# Designing a minibinder for a bacterial transcriptional regulator

Target, a bacterial transcriptional regulator: MFTIDDLYFSNVPRKLACARSIYEKAGATLLDMPGMREKLSHITLLASRLQEQMAAMGMFSLCTACGEKNGGGCCSAFMANETDAVQLLLNLLLGIEIKPQRDDLLECCYLGSHGCIFRVKPIFCLNYNCHHILKNAEKKIIRDLELCASAVLQEQTIVENLLLEQVVAR

Starting binder: MTEEEKERFREKYIEEGRENVAELTDDEEMMRFLNAIFTTLFLRGFEPEEIFEILYEIADNAPDVVDEYEESLQ

The two are predicted to dock like this:
Amino acid sequence: MFTIDDLYFSNVPRKLACARSIYEKAGATLLDMPGMREKLSHITLLASRLQEQMAAMGMFSLCTACGEKNGGGCCSAFMANETDAVQLLLNLLLGIEIKPQRDDLLECCYLGSHGCIFRVKPIFCLNYNCHHILKNAEKKIIRDLELCASAVLQEQTIVENLLLEQVVAR
Amino acid sequence: MTEEEKERFREKYIEEGRENVAELTDDEEMMRFLNAIFTTLFLRGFEPEEIFEILYEIADNAPDVVDEYEESLQ
């Protein structure tokens, strides 16, 4: 069991260590919670739809180009720190191997060579659109992206709250 | 979420938000950052009034941007 401080207010290495420990000890039990597998399957579908929208907008190429420039990307070290241990646990339950992808202090450590490693992005990241997208995309396309992101956020919040109540020590 | 836990989130977002807003020079970018904070806190169970108090603390040098953001929500 971990405190709210461990899960939300610790540094990136500590949050990841907490999520891995919970996954190793309780992952099978969490997957067997009533409705959990169905919810994870639904999130996977919604995340796939969001990923398709992002790919259609050319976001993968834009993010890669930004990541190759010093200080050019919207995926900052702040975004890595916004990733809480419950969000990390969710991605572990979805089968994602979570390893920091870079060691610079400017970019998010979870931004890999093919984009963000997460299947389901942290809540903060889903609500943030970079200026490259806003500058180049039509308003209808941006609205479609936001609708896809909102669908993920709604299901993700339900699942994260269920996970939190199972793993937090108060 | 307990009131103590809410206070910890409030402190985190005010401190981190101020650091990030100091790096922003564009009002449109600032409103997007404020919206990301608003949405995150709302989903964590904060009431809108509580969130706007936090947003004014974050952007204390640009309260008119917070006003404009609030108006955009109707």

Every structure here is modelled, and every verdict on binding is a prediction from the modelled interface, not a measurement.

## Binder positions along both helices

Q: What do R8Y and I37Y do to the starting design?

A: They are predicted to weaken binding. In the binder's first helix, Tyr8 trades a salt bridge with target Asp5 for a hydrogen bond, and packs against Ile4 instead of Phe9. In its second, Tyr37 still meets target Phe124. Binder Lys12 and Tyr13 also lose polar bonds to target Glu82, which may contribute.

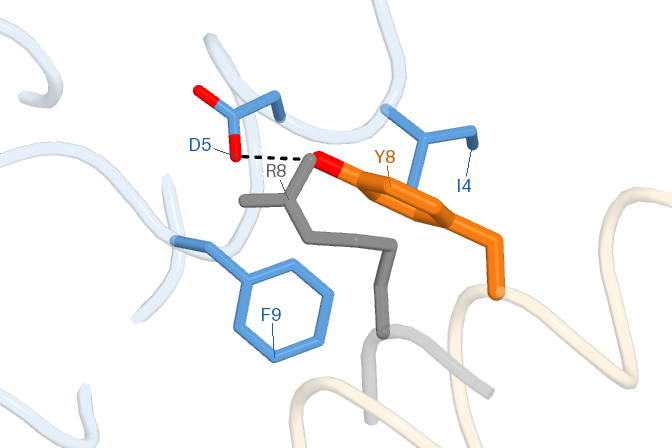
R8Y near target Ile4, Asp5 and Phe9, with the old side chain gray, the new one orange and target residues blue. Throughout, dashed lines are the polar contacts of just the one model drawn; the description keeps to bonds found in a majority of the models.

Q: How does the starting design fare with R8A and E29L?

A: Predicted binding is much weaker, with no reliable placement on the target. Alanine cannot replace Arg8's salt bridge to target Asp5. Binder Glu29 only grazed target His131, so Arg8 seems the likelier loss.

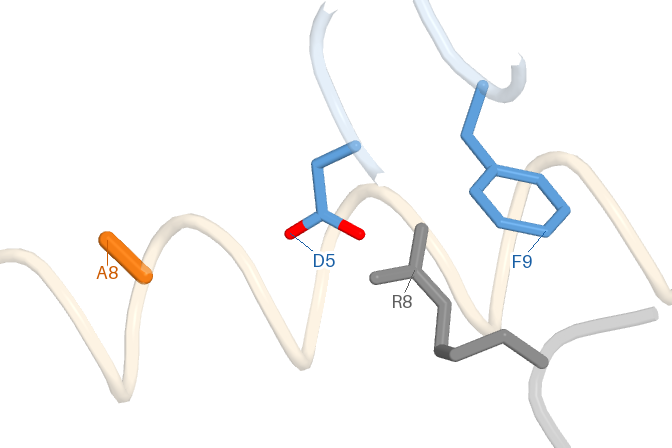
R8A, overlaid on the earlier pose, with target Asp5 and Phe9.

Q: What about R32Y with I37F?

A: This is expected to be a much weaker binder, and its pose is uncertain. Binder Arg32 lay against target Leu134, and Ile37 against Phe124. Rigid rings may fit poorly at either spot.

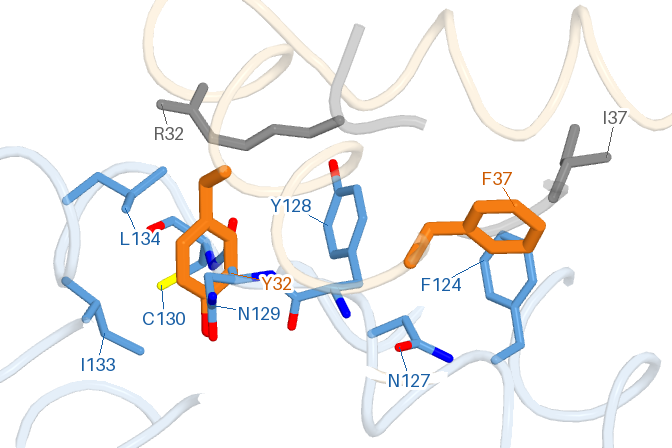
R32Y and I37F, overlaid on the earlier pose, near target Phe124, Asn127, Tyr128 and Leu134.

Q: What follows from R8Q and E16S?

A: Predicted binding is weaker. Binder Gln8 still touches target Phe9 but offers Asp5 only a neutral hydrogen bond. Ser16 stays against target Phe78, shedding both a hydrogen bond to Asn81 and a like-charge clash with Glu82. The lost attractions may outweigh that relief.

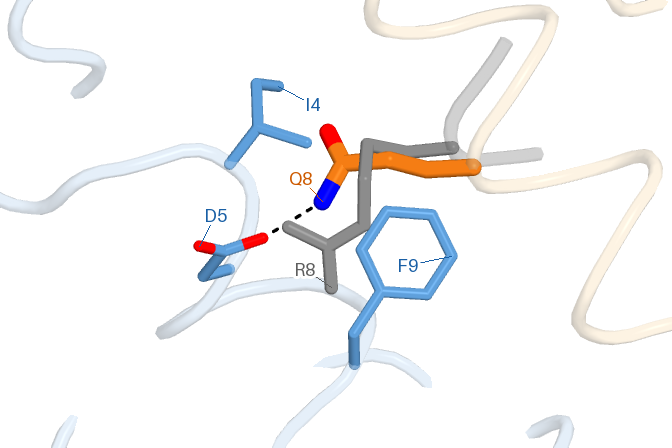
R8Q beside target Ile4, Asp5 and Phe9.

Q: How do R32I and T40I affect the second helix's fit?

A: The pair is predicted to weaken binding greatly, leaving no dependable pose. Binder Arg32 met target Leu134 and Thr40 met Ile123. Isoleucine looks compatible with both greasy neighbors, so these contacts do not explain the result.

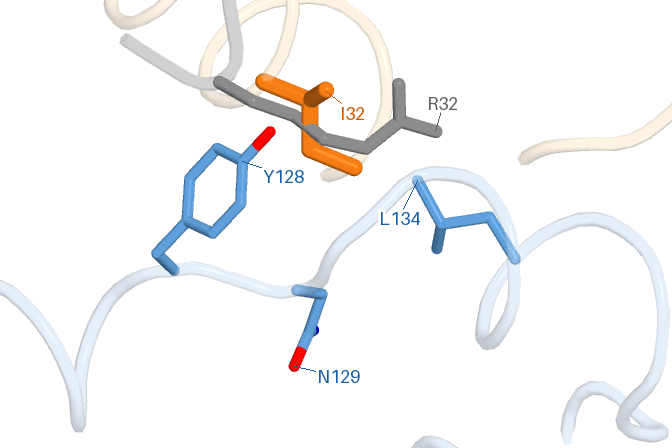
R32I with target Tyr128, Asn129 and Leu134.

Q: What happens with R8W and I37F?

A: Predicted binding is far weaker, and the model cannot place the binder with confidence. Tryptophan has no charge to offer target Asp5, and phenylalanine may crowd target Phe124. Either change could be responsible.

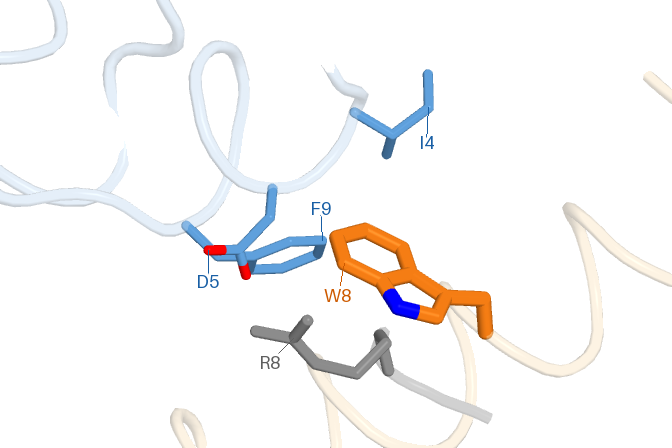
R8W near target Ile4, Asp5 and Phe9.

## The margins of the interface

Q: What does L43G do alone?

A: Predicted binding is about the same, so the starting design stays. Binder Leu43 only brushed target Ile123, Leu153 and Thr157, and glycine has little contact too. Binder Arg44 gains a salt bridge to target Glu160 while Ala36 and Thr39 loosen from Asn127, perhaps an even trade.

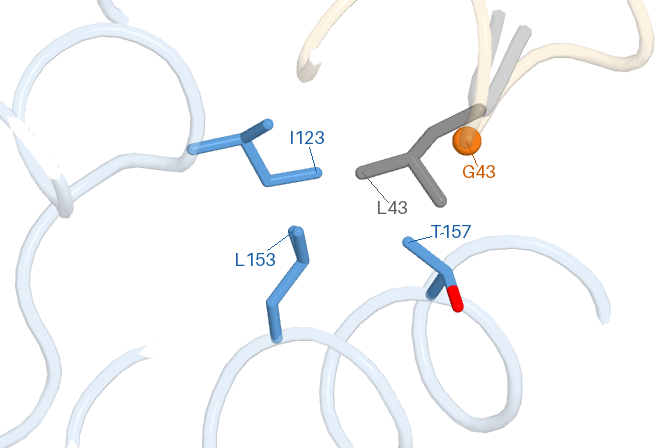
L43G with target Ile123, Leu153 and Thr157.

Q: What is the effect of E5R with E29Q?

A: They are predicted to weaken binding. Binder Arg5 keeps the contact with target Ile4, but reversing the charge removes the salt bridge to Arg170. That is the likelier cause, since Gln29 skims target His131 just as glutamate did.

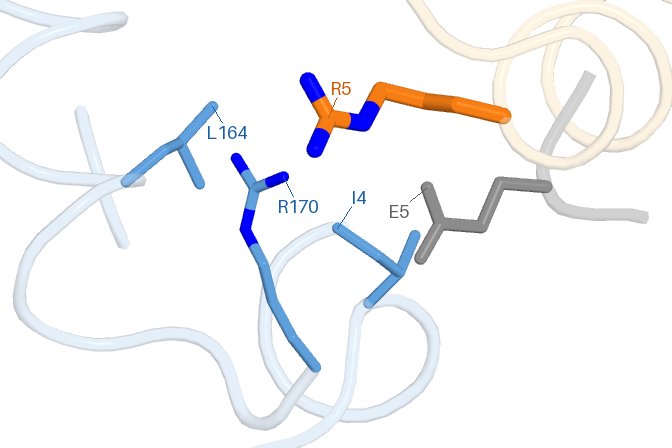
E5R near target Ile4, Leu164 and Arg170.

Q: And M1W with L43M?

A: This design is expected to be a weaker binder. At the binder's tip, Met1 hardly reached target Arg170, whereas Trp1 rests against Ile4 and Tyr8. Met43 now packs against target Leu153. These added contacts leave the decline unexplained.

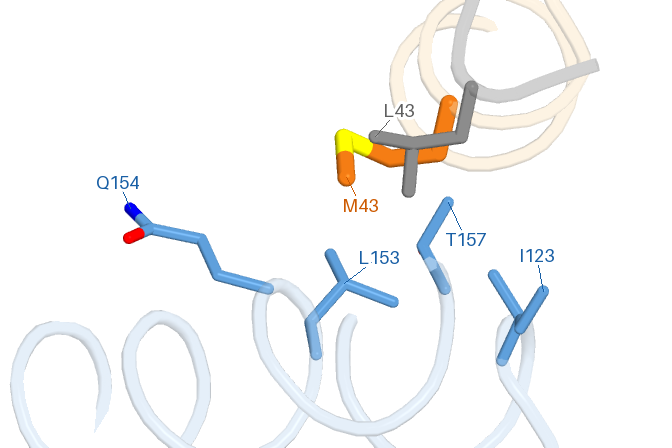
L43M with target Ile123, Leu153, Gln154 and Thr157.

## Around target Glu82 and Asn127

Q: How does K12L fare?

A: Predicted binding is weaker. Binder Leu12 keeps lysine's contact with target Phe9 but loses the salt bridge to Glu82. This isolated change suggests that position 12 needs a polar group as well as a greasy surface.

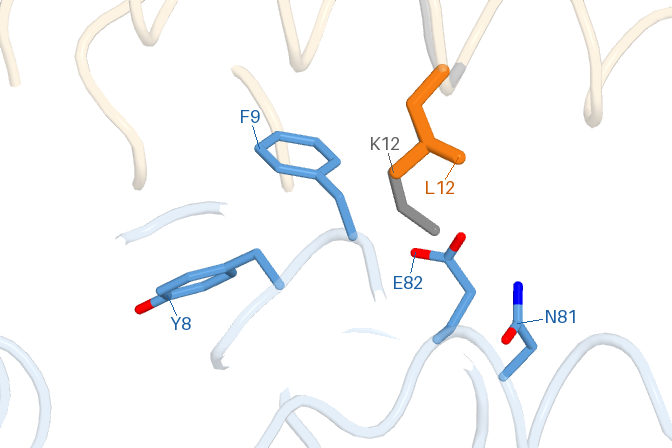
K12L among target Tyr8, Phe9, Asn81 and Glu82.

Q: What do N35Q and T39G do?

A: They are predicted to strengthen binding, and this becomes the best design so far. Binder Gln35 grazes target Asn127 as asparagine did, while Gly39 gives up most of threonine's contact there. Binder Arg32 now packs against target Tyr128 and hydrogen-bonds to it and to the Asn129 backbone. Trimming position 39 may let the helix settle against this loop.

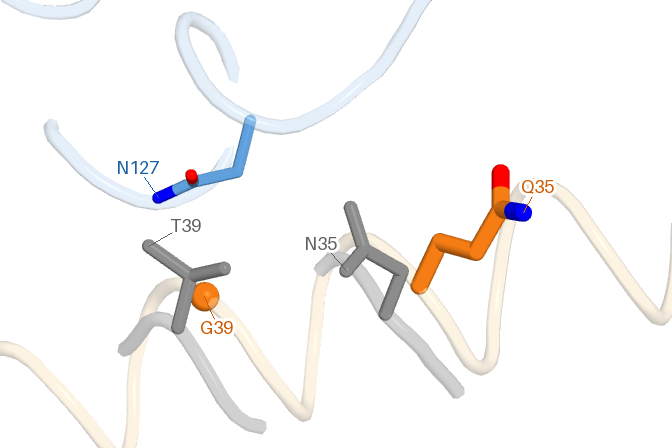
T39G and N35Q beside target Asn127.

## From target Arg170 to the Tyr128 loop

Q: With Gln35 and Gly39 carried forward, what do E5D and F33L do?

A: Predicted binding is essentially unchanged, and neither is kept. Binder Asp5 preserves the contact with target Ile4 and the salt bridge to Arg170. Leu33 still meets target Phe78 but leaves Phe124, which binder Tyr13 and Thr40 now touch, possibly compensating.

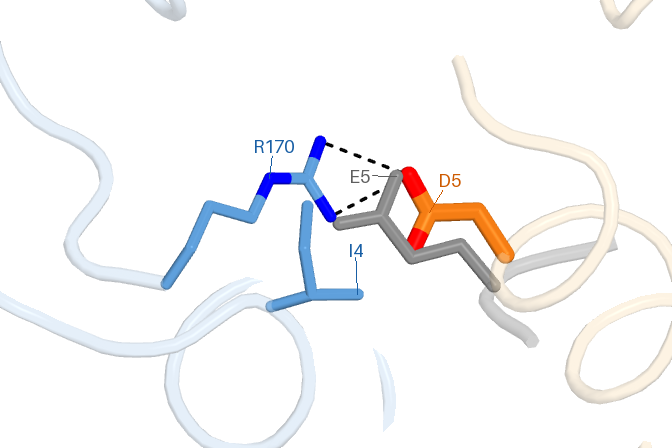
E5D with target Ile4 and Arg170.

Q: What comes of combining R8W and R32Y?

A: They are predicted to weaken binding sharply, with no trustworthy pose. They remove both Arg8, which paired with target Asp5, and Arg32, which hydrogen-bonded to Tyr128 and Asn129 and lay along Cys130, His131 and Leu134. Rings probably cannot mimic these long, flexible, charged side chains.

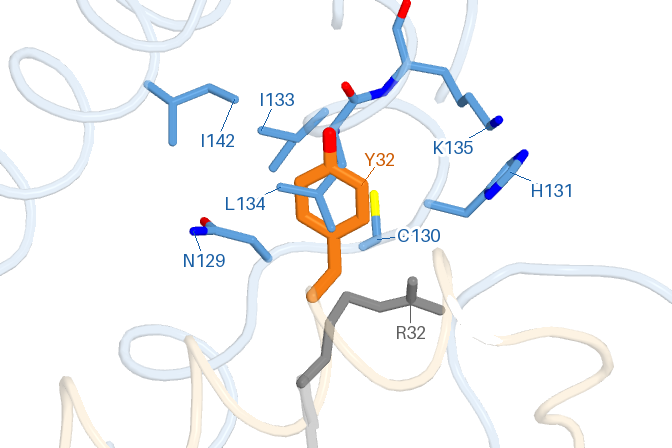
R32Y, overlaid on the earlier pose, near target Asn129, Cys130, His131 and Leu134.

## Target Asn81, Phe78 and Thr157

Q: What does K12Y do to the best design so far?

A: Predicted binding is stronger, so Tyr12 is kept. Binder Lys12 paired with target Glu82 but also sat near the like-charged target Lys15. Tyrosine avoids that repulsion, packs against Phe9 and Glu82, and hydrogen-bonds to Asn81 and Glu82. Its hydroxyl plausibly supplies what leucine lacked. Binder Glu16 meanwhile loses its bond to Asn81 and its clash with Glu82.

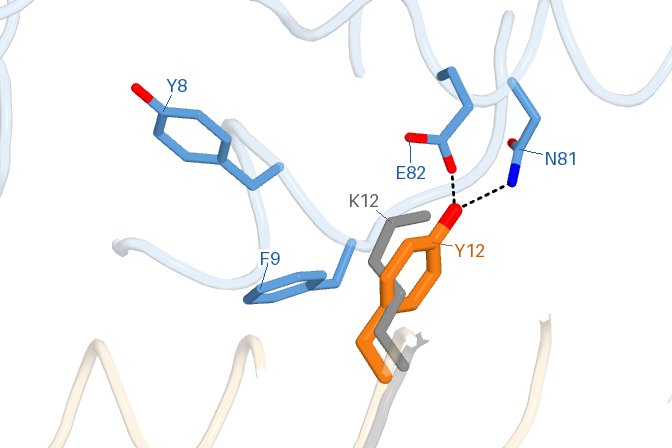
K12Y among target Tyr8, Phe9, Asn81 and Glu82.

Q: What happens when E16V and L43G are added?

A: The result is expected to be a stronger binder, and both changes are kept. Binder Val16 packs against target Phe78, which glutamate was by now only brushing. Gly43 gives up leucine's contact with target Leu153, and Tyr12 loses its bond to Asn81. Since L43G was neutral earlier, valine's nonpolar contact is the likelier source, though it is not tested alone.

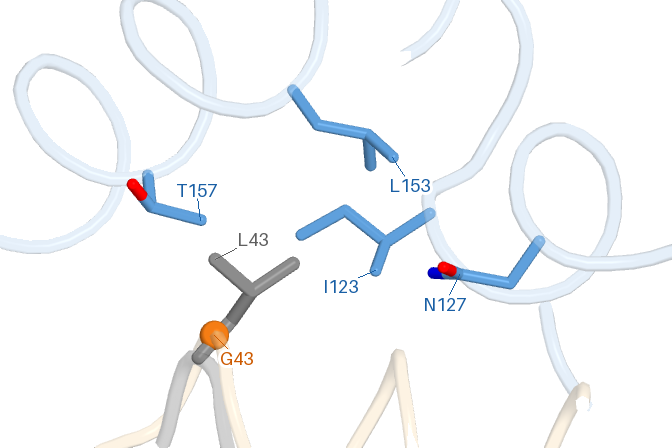
L43G with target Ile123, Asn127, Leu153 and Thr157.

## Target Asp5 and Asn127

Q: How does this design respond to R8E and G39K?

A: Predicted binding is weaker. Binder Glu8 still touches target Phe9 but faces Asp5 with the same charge, so attraction probably turns to repulsion. Lys39 fills the space against target Asn127, and binder Thr40 swaps its contact with Ile123 for a hydrogen bond to Asn127. Either change may contribute.

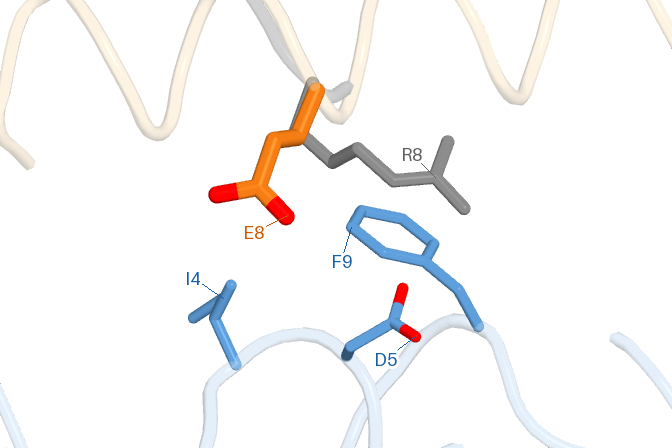
R8E beside target Ile4, Asp5 and Phe9.

Q: What does Q35N, a return to the starting residue, do?

A: Predicted binding holds about level, so Gln35 stays. Where glutamine only skimmed target Asn127, binder Asn35 hydrogen-bonds to its backbone, without evident benefit. This suggests that T39G drove the earlier gain from N35Q and T39G.

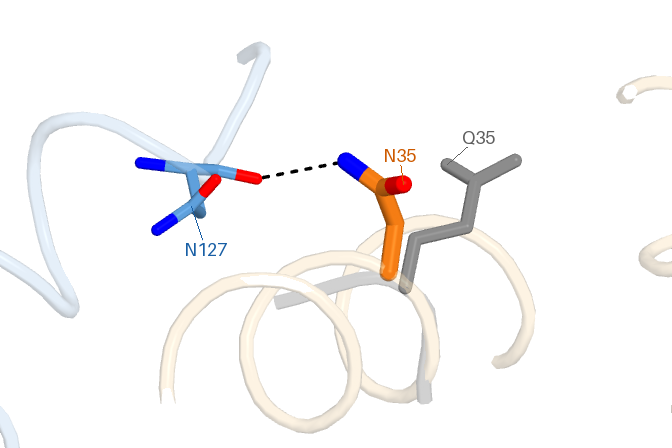
Q35N beside target Asn127.

## What the target wants

The best design overall carries K12Y, E16V, N35Q, T39G and L43G. It is expected to be a far stronger binder than the start, and its interface is confidently modelled.

Final binder: MTEEEKERFREYYIEVGRENVAELTDDEEMMRFLQAIFGTLFGRGFEPEEIFEILYEIADNAPDVVDEYEESLQ

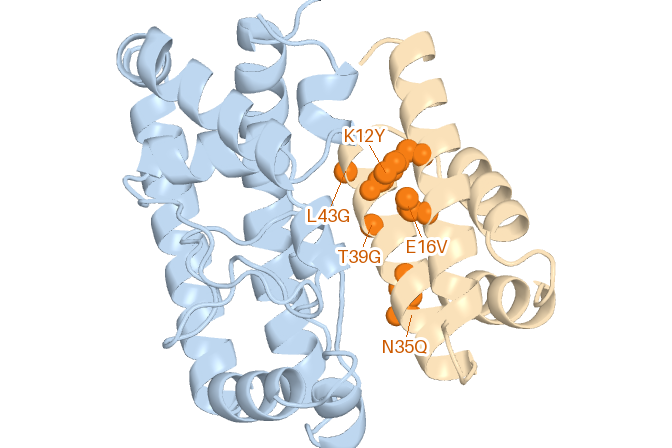
The final complex, with the target pale blue, the binder pale orange and side chains that differ from the start as orange spheres.

On the binder's first helix, the predictions favor an acid at position 5 for target Arg170, arginine at 8 for Asp5, tyrosine at 12 for Phe9 and Glu82, and probably a small nonpolar residue at 16 for Phe78. Binder Phe9 and Tyr13, never varied, contact target Tyr8 and Phe9, and Glu82, respectively.

On the second helix, they favor arginine at 32 for the target's Tyr128 loop, isoleucine at 37 against Phe124, and glycine at 39 beside Asn127. Binder Phe33 covers target Phe78 and Phe124, Thr40 meets Ile123, and Arg44 pairs with Asp84 and Glu160. Position 35 accepts either amide, and 43 needs no side chain.

The predictions argue against replacing Arg8 or Arg32, reversing the charge at 5 and putting rings at 37, although all were tested only alongside other changes. They also disfavor leucine at 12, which leaves target Glu82 without a polar partner at that position.